# Designing a minibinder against an Acidianus DUF2073 protein

This site poses a problem of mixed chemistry. Isoleucine and leucine side chains on a helix and a nearby strand lie among lysines and an arginine, so a binder has to cover greasy surface while accommodating positive charges that prefer water or an acidic partner. The target is a DUF2073 domain-containing protein from Acidianus, possibly just one domain of it, and the binder is a helical miniprotein of 63 residues. All structures and binding effects described here come from computer prediction, not laboratory measurement.

Target sequence: MKEEIFLARDKCDLKTKMRECELIDLDKIYGLQETKHADLLLNCGELVIIIEETSTMRSADVTQIISTIDNLMKDKEKYGIRTDPKKYIGIVHSNSRVDSIGIKFLHSKTKGKMILNIANCCDDLPKKIRKYFSK

Starting binder: NPVSEEADQMLLQLHNFWIDHDLTSSEQQQIDSLMDAVEAGKFDDDDEAALKALVKEIKAKYQ

A model of the two together, with the target as the first chain:
Amino acid sequence: MKEEIFLARDKCDLKTKMRECELIDLDKIYGLQETKHADLLLNCGELVIIIEETSTMRSADVTQIISTIDNLMKDKEKYGIRTDPKKYIGIVHSNSRVDSIGIKFLHSKTKGKMILNIANCCDDLPKKIRKYFSK
Amino acid sequence: NPVSEEADQMLLQLHNFWIDHDLTSSEQQQIDSLMDAVEAGKFDDDDEAALKALVKEIKAKYQ
């Protein structure tokens, strides 16, 4: 069991707060593959969210989210996605200050079906995710 | 060019307005110009003043 990862997620209680969605540890999908990938998939049907948990946001975190979303779009069944999602949301969940270079990079990659954003604390994460349901 | 923490927060607010609303082409261009100034390392006091003014204008229009 990946207890350290679940303890961080349990502290934010995302599974309970987003019970209408299926929360998946992406390590379960990638298994022993050495391909870098984001941490979490939240499958909400027509909305798919990819989450990277980090202490300090870096451009590499955004790149990892984008790569995970791109791979998911190419092979939805691998990720248990049987719909054609309208939006793919990437969120960097960071505990510390986010620098402007990272914000610019994230902004420049937000286009079309892919929306990228930052969440700063446990309460901010489900709040931002729910905002996308009404869009 | 490291900008102030206040400026970082305002840039992120503009990004969220970009996501949440149908901004005009002029508003989008102003946001992109500020983001480009950050990337180029040329974010000066004029850019910070423009950032503050744009956030105030967009909040008044869309909130």

Below, residues numbered 97 or higher belong to the target, and lower numbers belong to the binder. At the start, the binder's first helix runs from Arg97 past His107 to the strand at Ile115 to Ile118, while its second helix lies against the target helix bearing Ile103 and Lys104. Each design is made from, and compared with, the best so far, called the parent.

1. Let's talk about Asp36 to Asn. In the parent, this second-helix aspartate forms a salt bridge with the target's Lys104. The mutation is predicted to leave binding about the same, and the parent stays. Asn36 hydrogen-bonds to the same lysine, so a neutral polar partner appears sufficient, perhaps because Glu39 also offers Lys104 a negative charge.

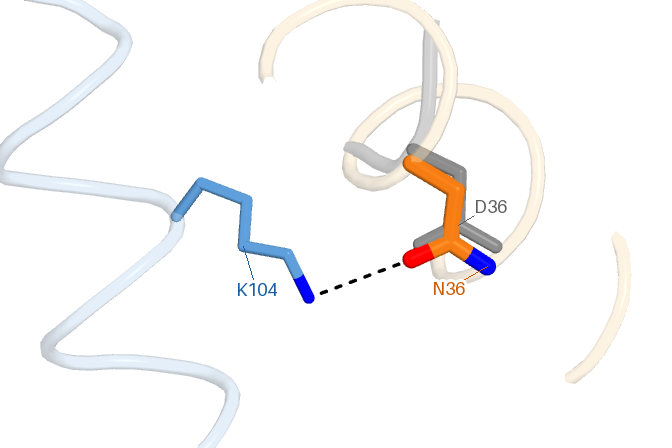
Asp36 to Asn beside Lys104, with the old side chain in gray, the new one in orange and target residues in blue. Only one of the repeated predictions is pictured each time, with dashes for its possible hydrogen bonds; a bond that most other predictions lack is treated as absent in the text.

2. Glu5, early in the first helix, rests against Arg97 and here becomes Tyr. Against the target, this makes for an essentially unchanged binder in the prediction, so it is not kept. Tyr5 also lies on Arg97, and Trp18 picks up Thr110. The glutamate has no salt bridge in this parent, so the ring may simply replace one modest contact with another.

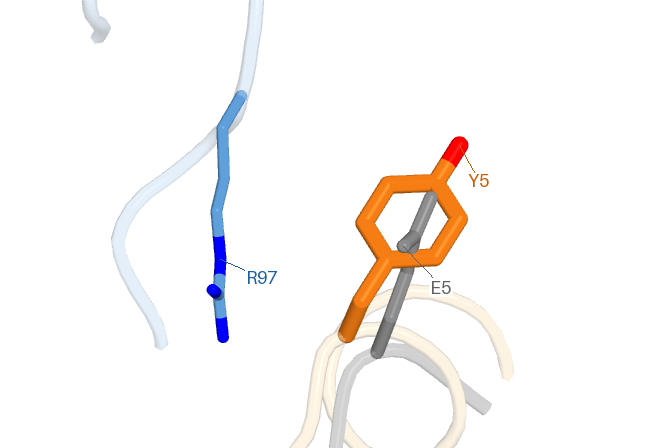
Glu5 to Tyr, shown with the target's Arg97.

3. Ile19, late in the first helix, packs against Ile115 on the target strand. After Ile19 to Leu, the predicted affinity is higher, and this design becomes the parent. Leu19 still meets Ile115. Elsewhere, Asp8 gains a hydrogen bond to Ser100 and Trp18 reaches Thr110, while Glu5 slips off Arg97. Leucine branches farther from the backbone and suits a helix better than isoleucine, which may let the helix settle more comfortably.

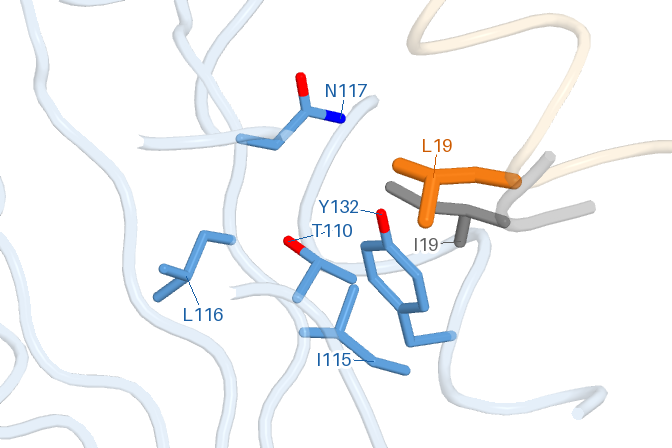
Ile19 to Leu among the target's Thr110, Ile115, Leu116, Asn117 and Tyr132.

4. Consider Glu5 to Lys, a charge reversal at a residue that now only grazes Arg97. It makes no appreciable difference to predicted binding, and the parent stays. Lys5 hardly reaches the arginine either, so the like charges probably remain too far apart to matter.

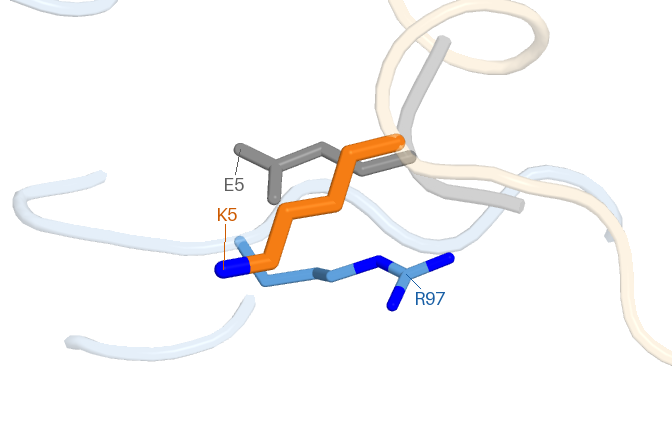
Glu5 to Lys, shown with the target's Arg97.

5. This design combines Trp18 to Phe, Met35 to Leu and Asp36 to Asn. In the parent, Trp18 covers His107 and Thr110, Met35 lies across Ile103, Lys104 and His107, and Asp36 pairs with Lys104. Together they make for a comparable predicted binder, and none is kept. Phe18 touches only His107, Leu35 retains the methionine's partners, and Asn36 hydrogen-bonds to Lys104. Leu19 also gains Asn117, and Ile31 gains His107. These conservative swaps seem to cover much the same surface.

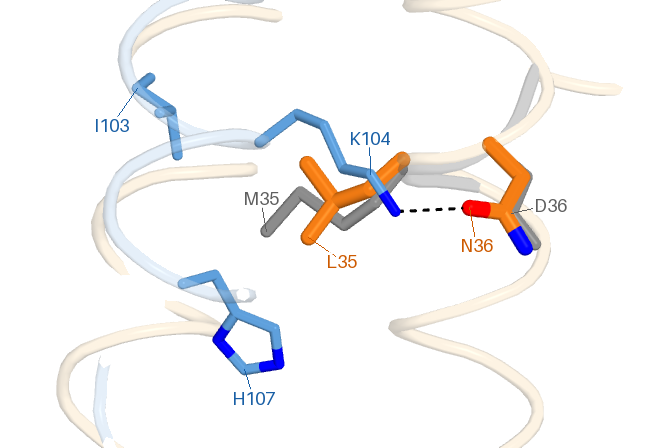
Met35 to Leu and Asp36 to Asn beside the target's Ile103, Lys104 and His107.

6. Asn16, on the first helix, hydrogen-bonds to Asn117 and Lys131. After Asn16 to Ile, the predicted affinity is far lower, and the parent stays. No reliable bound arrangement emerges, so there are no new contacts to inspect. A plausible explanation is that isoleucine puts a purely hydrocarbon side chain among polar groups, displacing water while offering no hydrogen bonds in return.

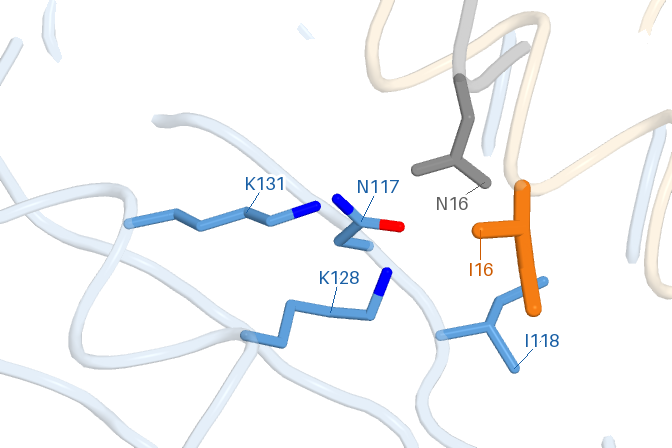
Asn16 to Ile near the target's Asn117, Ile118, Lys128 and Lys131.

7. Take Asn16 to Glu together with Asp47 to Ser. Asn16 bonds to Asn117 and Lys131, whereas Asp47, on the third helix, has no lasting target contact. The pair leaves predicted binding about where it was and is not kept. Glu16 forms a salt bridge with Lys128, and Ser47 stays clear of the target. Glu5 also touches Arg97, and Leu19 touches Asn117. Position 16 seems able to trade one polar partnership for another.

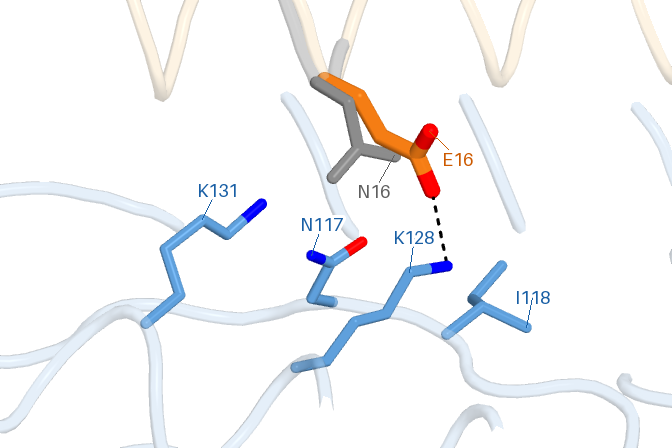
Asn16 to Glu near the target's Asn117, Ile118, Lys128 and Lys131.

8. Here Leu11 becomes Val, Asn16 becomes Leu and Asp32 becomes Ser. In the parent, Leu11 contacts Ile103, Asn16 bonds to Asn117 and Lys131, and Asp32 only brushes His107. The combination makes for a much worse predicted binder and is discarded. The model cannot place it on the target with confidence. Leu16 is the natural suspect, echoing the isoleucine in design 6, but shortening Leu11 or replacing Asp32 could contribute.

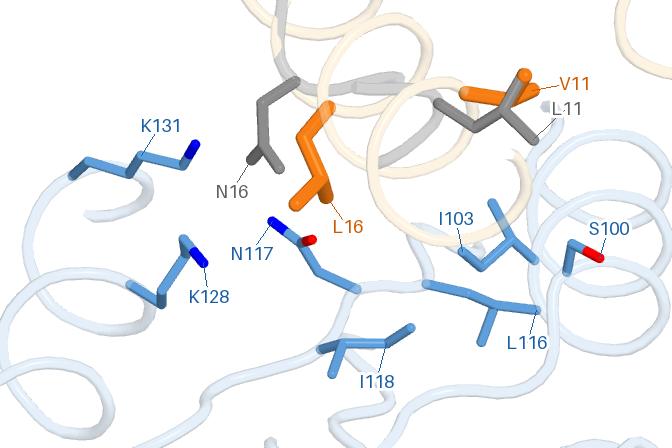
Asn16 to Leu and Leu11 to Val, laid onto the parent's pose near the target's Ile103, Asn117, Lys128 and Lys131.

9. Asp8, on the first helix, forms a salt bridge with Arg97 and both packs against and hydrogen-bonds to Ser100. Asn16 bonds to Asn117 and Lys131. After Asp8 to Thr and Asn16 to Gln, the predicted affinity is higher, and both mutations enter the parent. Thr8 rests on Ser100, Gln16 bonds to Asn117, and Leu19 gains contact with Asn117. Glu5 now takes over the salt bridge to Arg97. This handover may keep the arginine paired without holding a charge against Ser100, though neither mutation can be credited alone.

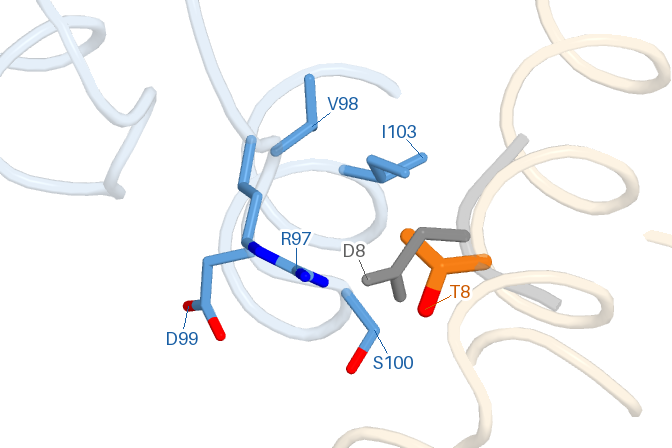
Asp8 to Thr beside the target's Arg97, Val98, Asp99, Ser100 and Ile103.

10. Let's talk about Gln16 to Glu, which puts a charge on the side chain that hydrogen-bonds to Asn117. It is not predicted to change binding noticeably, and the parent stays. Glu16 turns to Lys128, as in design 7. The new salt bridge appears to be worth about as much as the hydrogen bond it replaces.

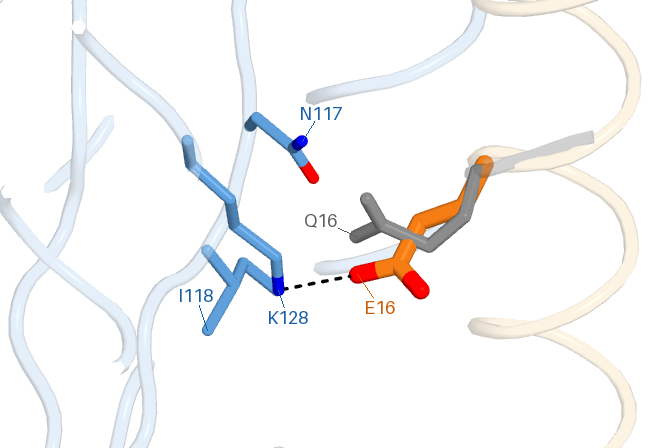
Gln16 to Glu near the target's Asn117, Ile118 and Lys128.

11. Trp18 lies over His107 and Thr110. Changing Trp18 to Phe, this time alone, makes for a similar predicted binder and is not kept. Phe18 reaches both residues, so the smaller ring seems sufficient. The salt bridge between Glu5 and Arg97 also disappears without evident cost, a caution against leaning too heavily on any single contact.

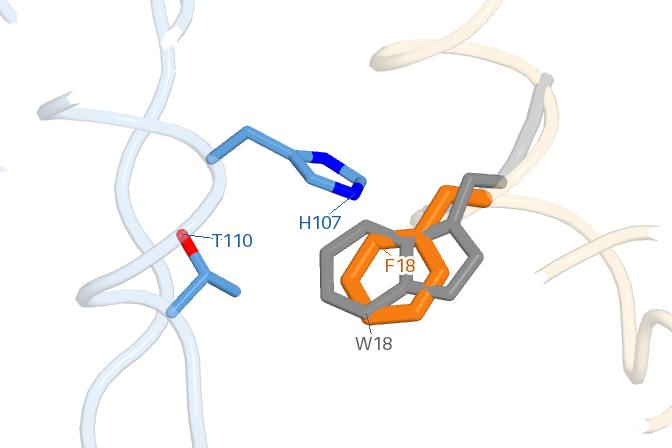
Trp18 to Phe beside the target's His107 and Thr110.

12. Lys59 sits on the third helix and makes no consistent contact with the target. After Lys59 to Ala, the predicted affinity is about the same, and the parent stays. Ala59 is likewise out of reach, which presumably explains the indifference.

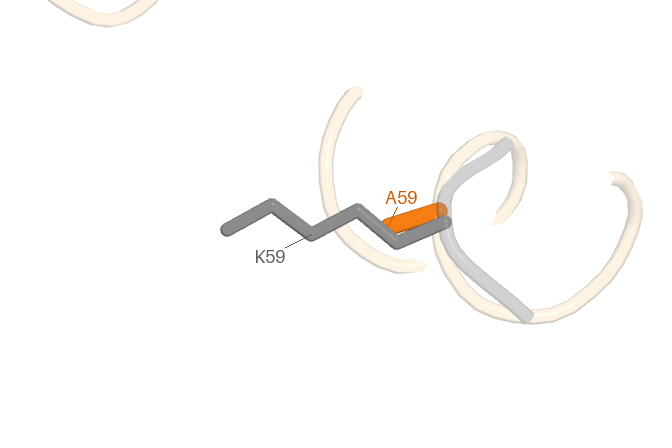
Lys59 to Ala, with no target residue close enough to be drawn.

13. Now consider Glu5 to Ala, Thr8 to Val and Glu39 to Asp. Glu5 pairs with Arg97, Thr8 rests on Ser100, and Glu39, on the second helix, lies along Lys104 in a salt bridge. The set is predicted to hurt binding and is dropped. Ala5 loses touch with the target, Val8 contacts Val98 and Ser100, and Asp39 preserves the lysine pairing. Leaving Arg97 without an acidic side chain at either position 5 or 8 may matter, but so may the lost threonine hydroxyl or the shorter acid at 39.

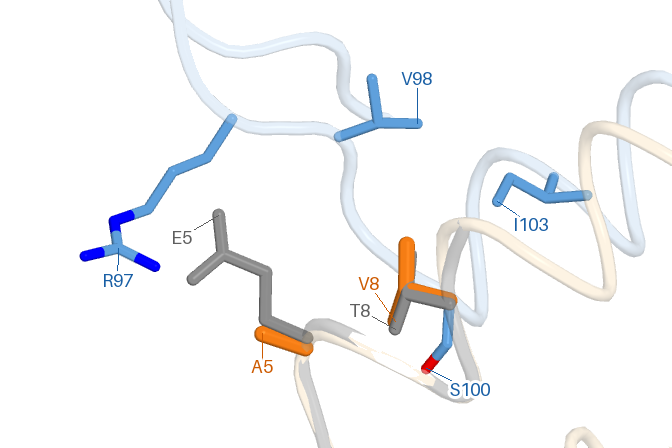
Thr8 to Val and Glu5 to Ala near the target's Arg97, Val98, Ser100 and Ile103.

14. Glu5 to Lys and Glu39 to Phe replace the acids paired with Arg97 and Lys104, respectively. They make for a worse predicted binder, so the parent stays. Lys5 now brings its positive charge close to Arg97, unlike in design 4. Phe39 packs against Lys104 and Phe105 but cannot form a salt bridge. The extra aromatic contact apparently fails to offset the poorer charge matching, though the blame cannot be divided.

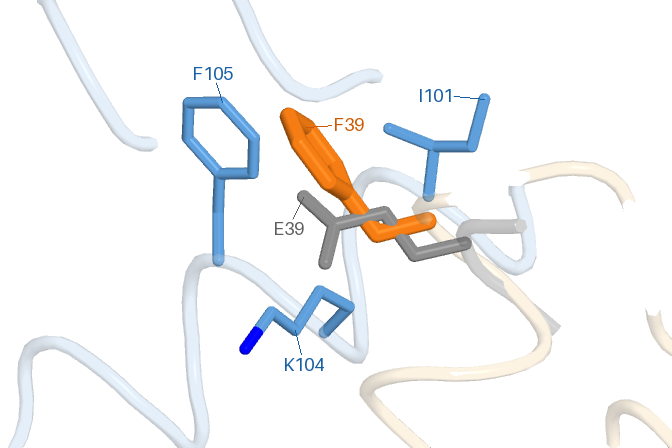
Glu39 to Phe beside the target's Ile101, Lys104 and Phe105.

15. This design carries Gln16 to Glu, Ser26 to Asp and Met35 to Leu. Gln16 bonds to Asn117, Ser26 at the start of the second helix has no regular target partner, and Met35 spans Ile103, Lys104 and His107. After these mutations, the predicted affinity is higher, and all three pass into the parent. Glu16 pairs with Lys128, Asp26 remains off the interface, and Leu35 contacts Lys104 and His107. These contacts do not explain the gain, since Glu16 alone was neutral and Leu35 appeared in a neutral design. Asp26 might steady its helix or complement the site's positive charge from a distance, but it is never tried alone.

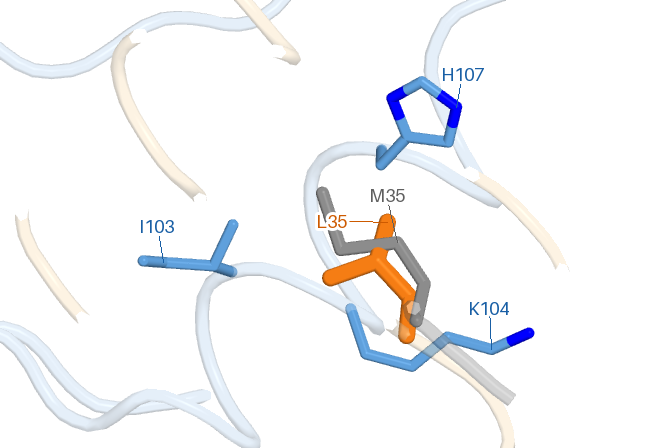
Met35 to Leu beside the target's Ile103, Lys104 and His107.

16. Next is Glu16 to Thr, replacing the salt-bridge partner of Lys128. It has little effect on predicted binding, and the parent stays. Thr16 only skims Asn117, Lys128 and Lys131, so the bridge appears dispensable. Threonine branches like isoleucine but carries a hydroxyl, suggesting that polarity matters more here than shape or a particular bond.

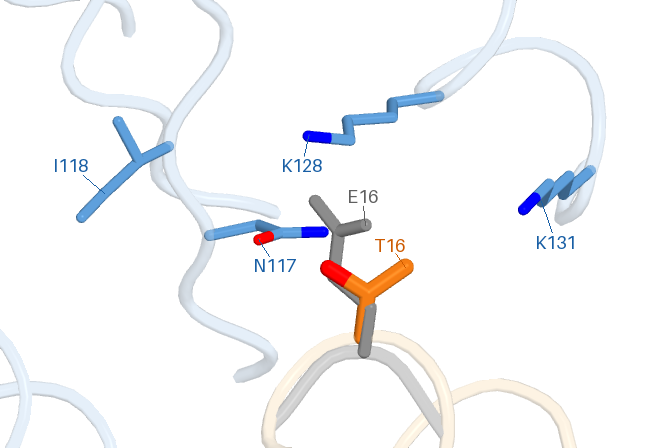
Glu16 to Thr near the target's Asn117, Ile118, Lys128 and Lys131.

17. Glu16, paired with Lys128, returns to Asn, while Leu35, lying against Lys104 and His107, becomes Arg. This makes for a far worse predicted binder and is discarded. No dependable complex is found. Because earlier parents accommodate Asn16, Arg35 is the likelier cause: it would push a positive charge into a packing position right beside Lys104.

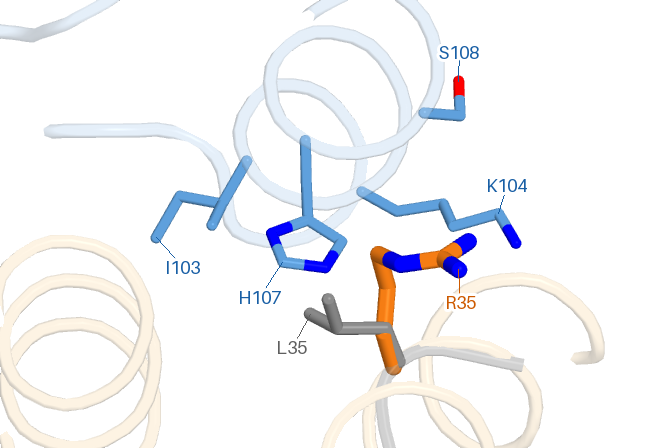
Leu35 to Arg, laid onto the parent's pose beside the target's Ile103, Lys104, His107 and Ser108.

18. Glu5 forms a salt bridge with Arg97, and Leu35 sits against Lys104 and His107. After Glu5 to Gln and Leu35 to Phe, the predicted affinity is lower, and the parent stays. Gln5 touches Arg97 without pairing charges, while Phe35 adds contact with Ile103. More contact need not mean a better fit. The rigid ring may crowd the target helix, the neutralized glutamate may cost something, or both.

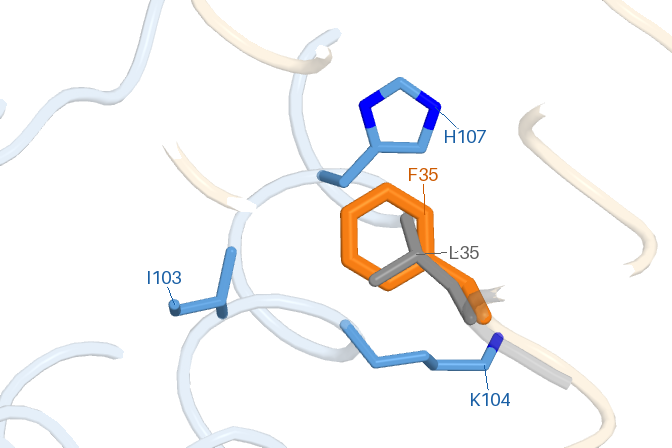
Leu35 to Phe beside the target's Ile103, Lys104 and His107.

19. Let's talk about Glu5 to Leu, Glu16 to Gln and Val38 to Trp. The glutamates pair with Arg97 and Lys128, and Val38, on the second helix, fits against Ser100 and Ile101. The combination is predicted to hurt binding severely and is not kept. Its position on the target is left uncertain. Gln16 is tolerated in an earlier parent, so suspicion falls on tryptophan overfilling the valine's space, perhaps compounded by the loss of charge at position 5.

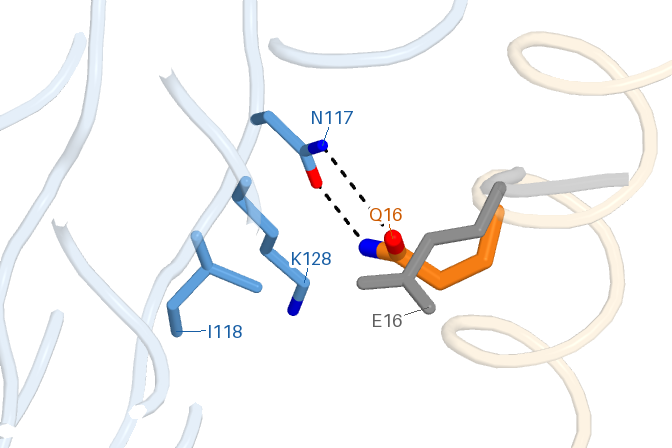
Glu16 to Gln near the target's Asn117, Ile118 and Lys128.

The best design overall is design 15, which differs from the start by Asp8 to Thr, Asn16 to Glu, Ile19 to Leu, Ser26 to Asp and Met35 to Leu. It is predicted to bind far better than the starting binder, with a confidently modelled interface.

Final binder: NPVSEEATQMLLQLHEFWLDHDLTSDEQQQIDSLLDAVEAGKFDDDDEAALKALVKEIKAKYQ

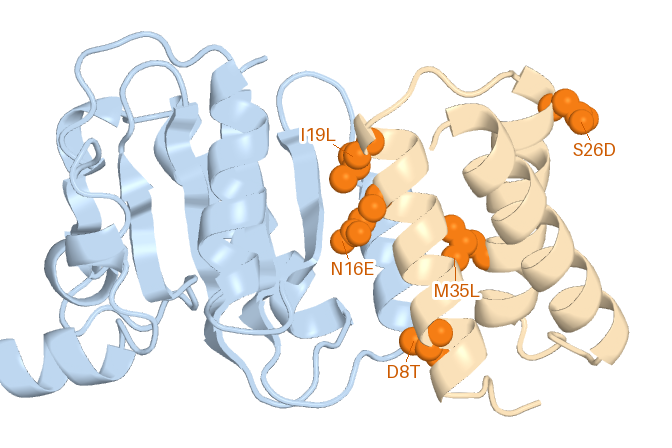
The whole final complex, with the target in pale blue, the binder in pale orange and the side chains that differ from the start as orange spheres.

For this target, the predictions favor moderately sized packing residues flanked by polar and acidic ones. On the binder's first helix, Leu19 against Ile115 and Asn117 is the one improvement traced to a single mutation. Position 18 accepts either Trp or Phe over His107, and Thr8 sits well against Val98 and Ser100. Leu12 on Ile118 and His15, which hydrogen-bonds to His107 and the Leu116 backbone, also carry the interface, although neither is varied. On the second helix, the predictions favor Leu or Met at 35 and retaining the small Val38.

Around this core, they favor an acid near Arg97, supplied by Glu5 once position 8 is threonine, and Glu39 facing Lys104, where position 36 can be Asp or Asn. The unvaried Asp20 pairs with Lys131. Position 16 should stay polar, with Asn, Gln, Glu and Thr all accommodated, while the third-helix positions tried seem to matter little. The clearest thing to avoid is a hydrophobic side chain at 16. Designs with Arg or Phe at 35, Trp at 38, or the acids at 5 and 39 removed together also fare worse in the predictions, though that evidence comes from combined mutations.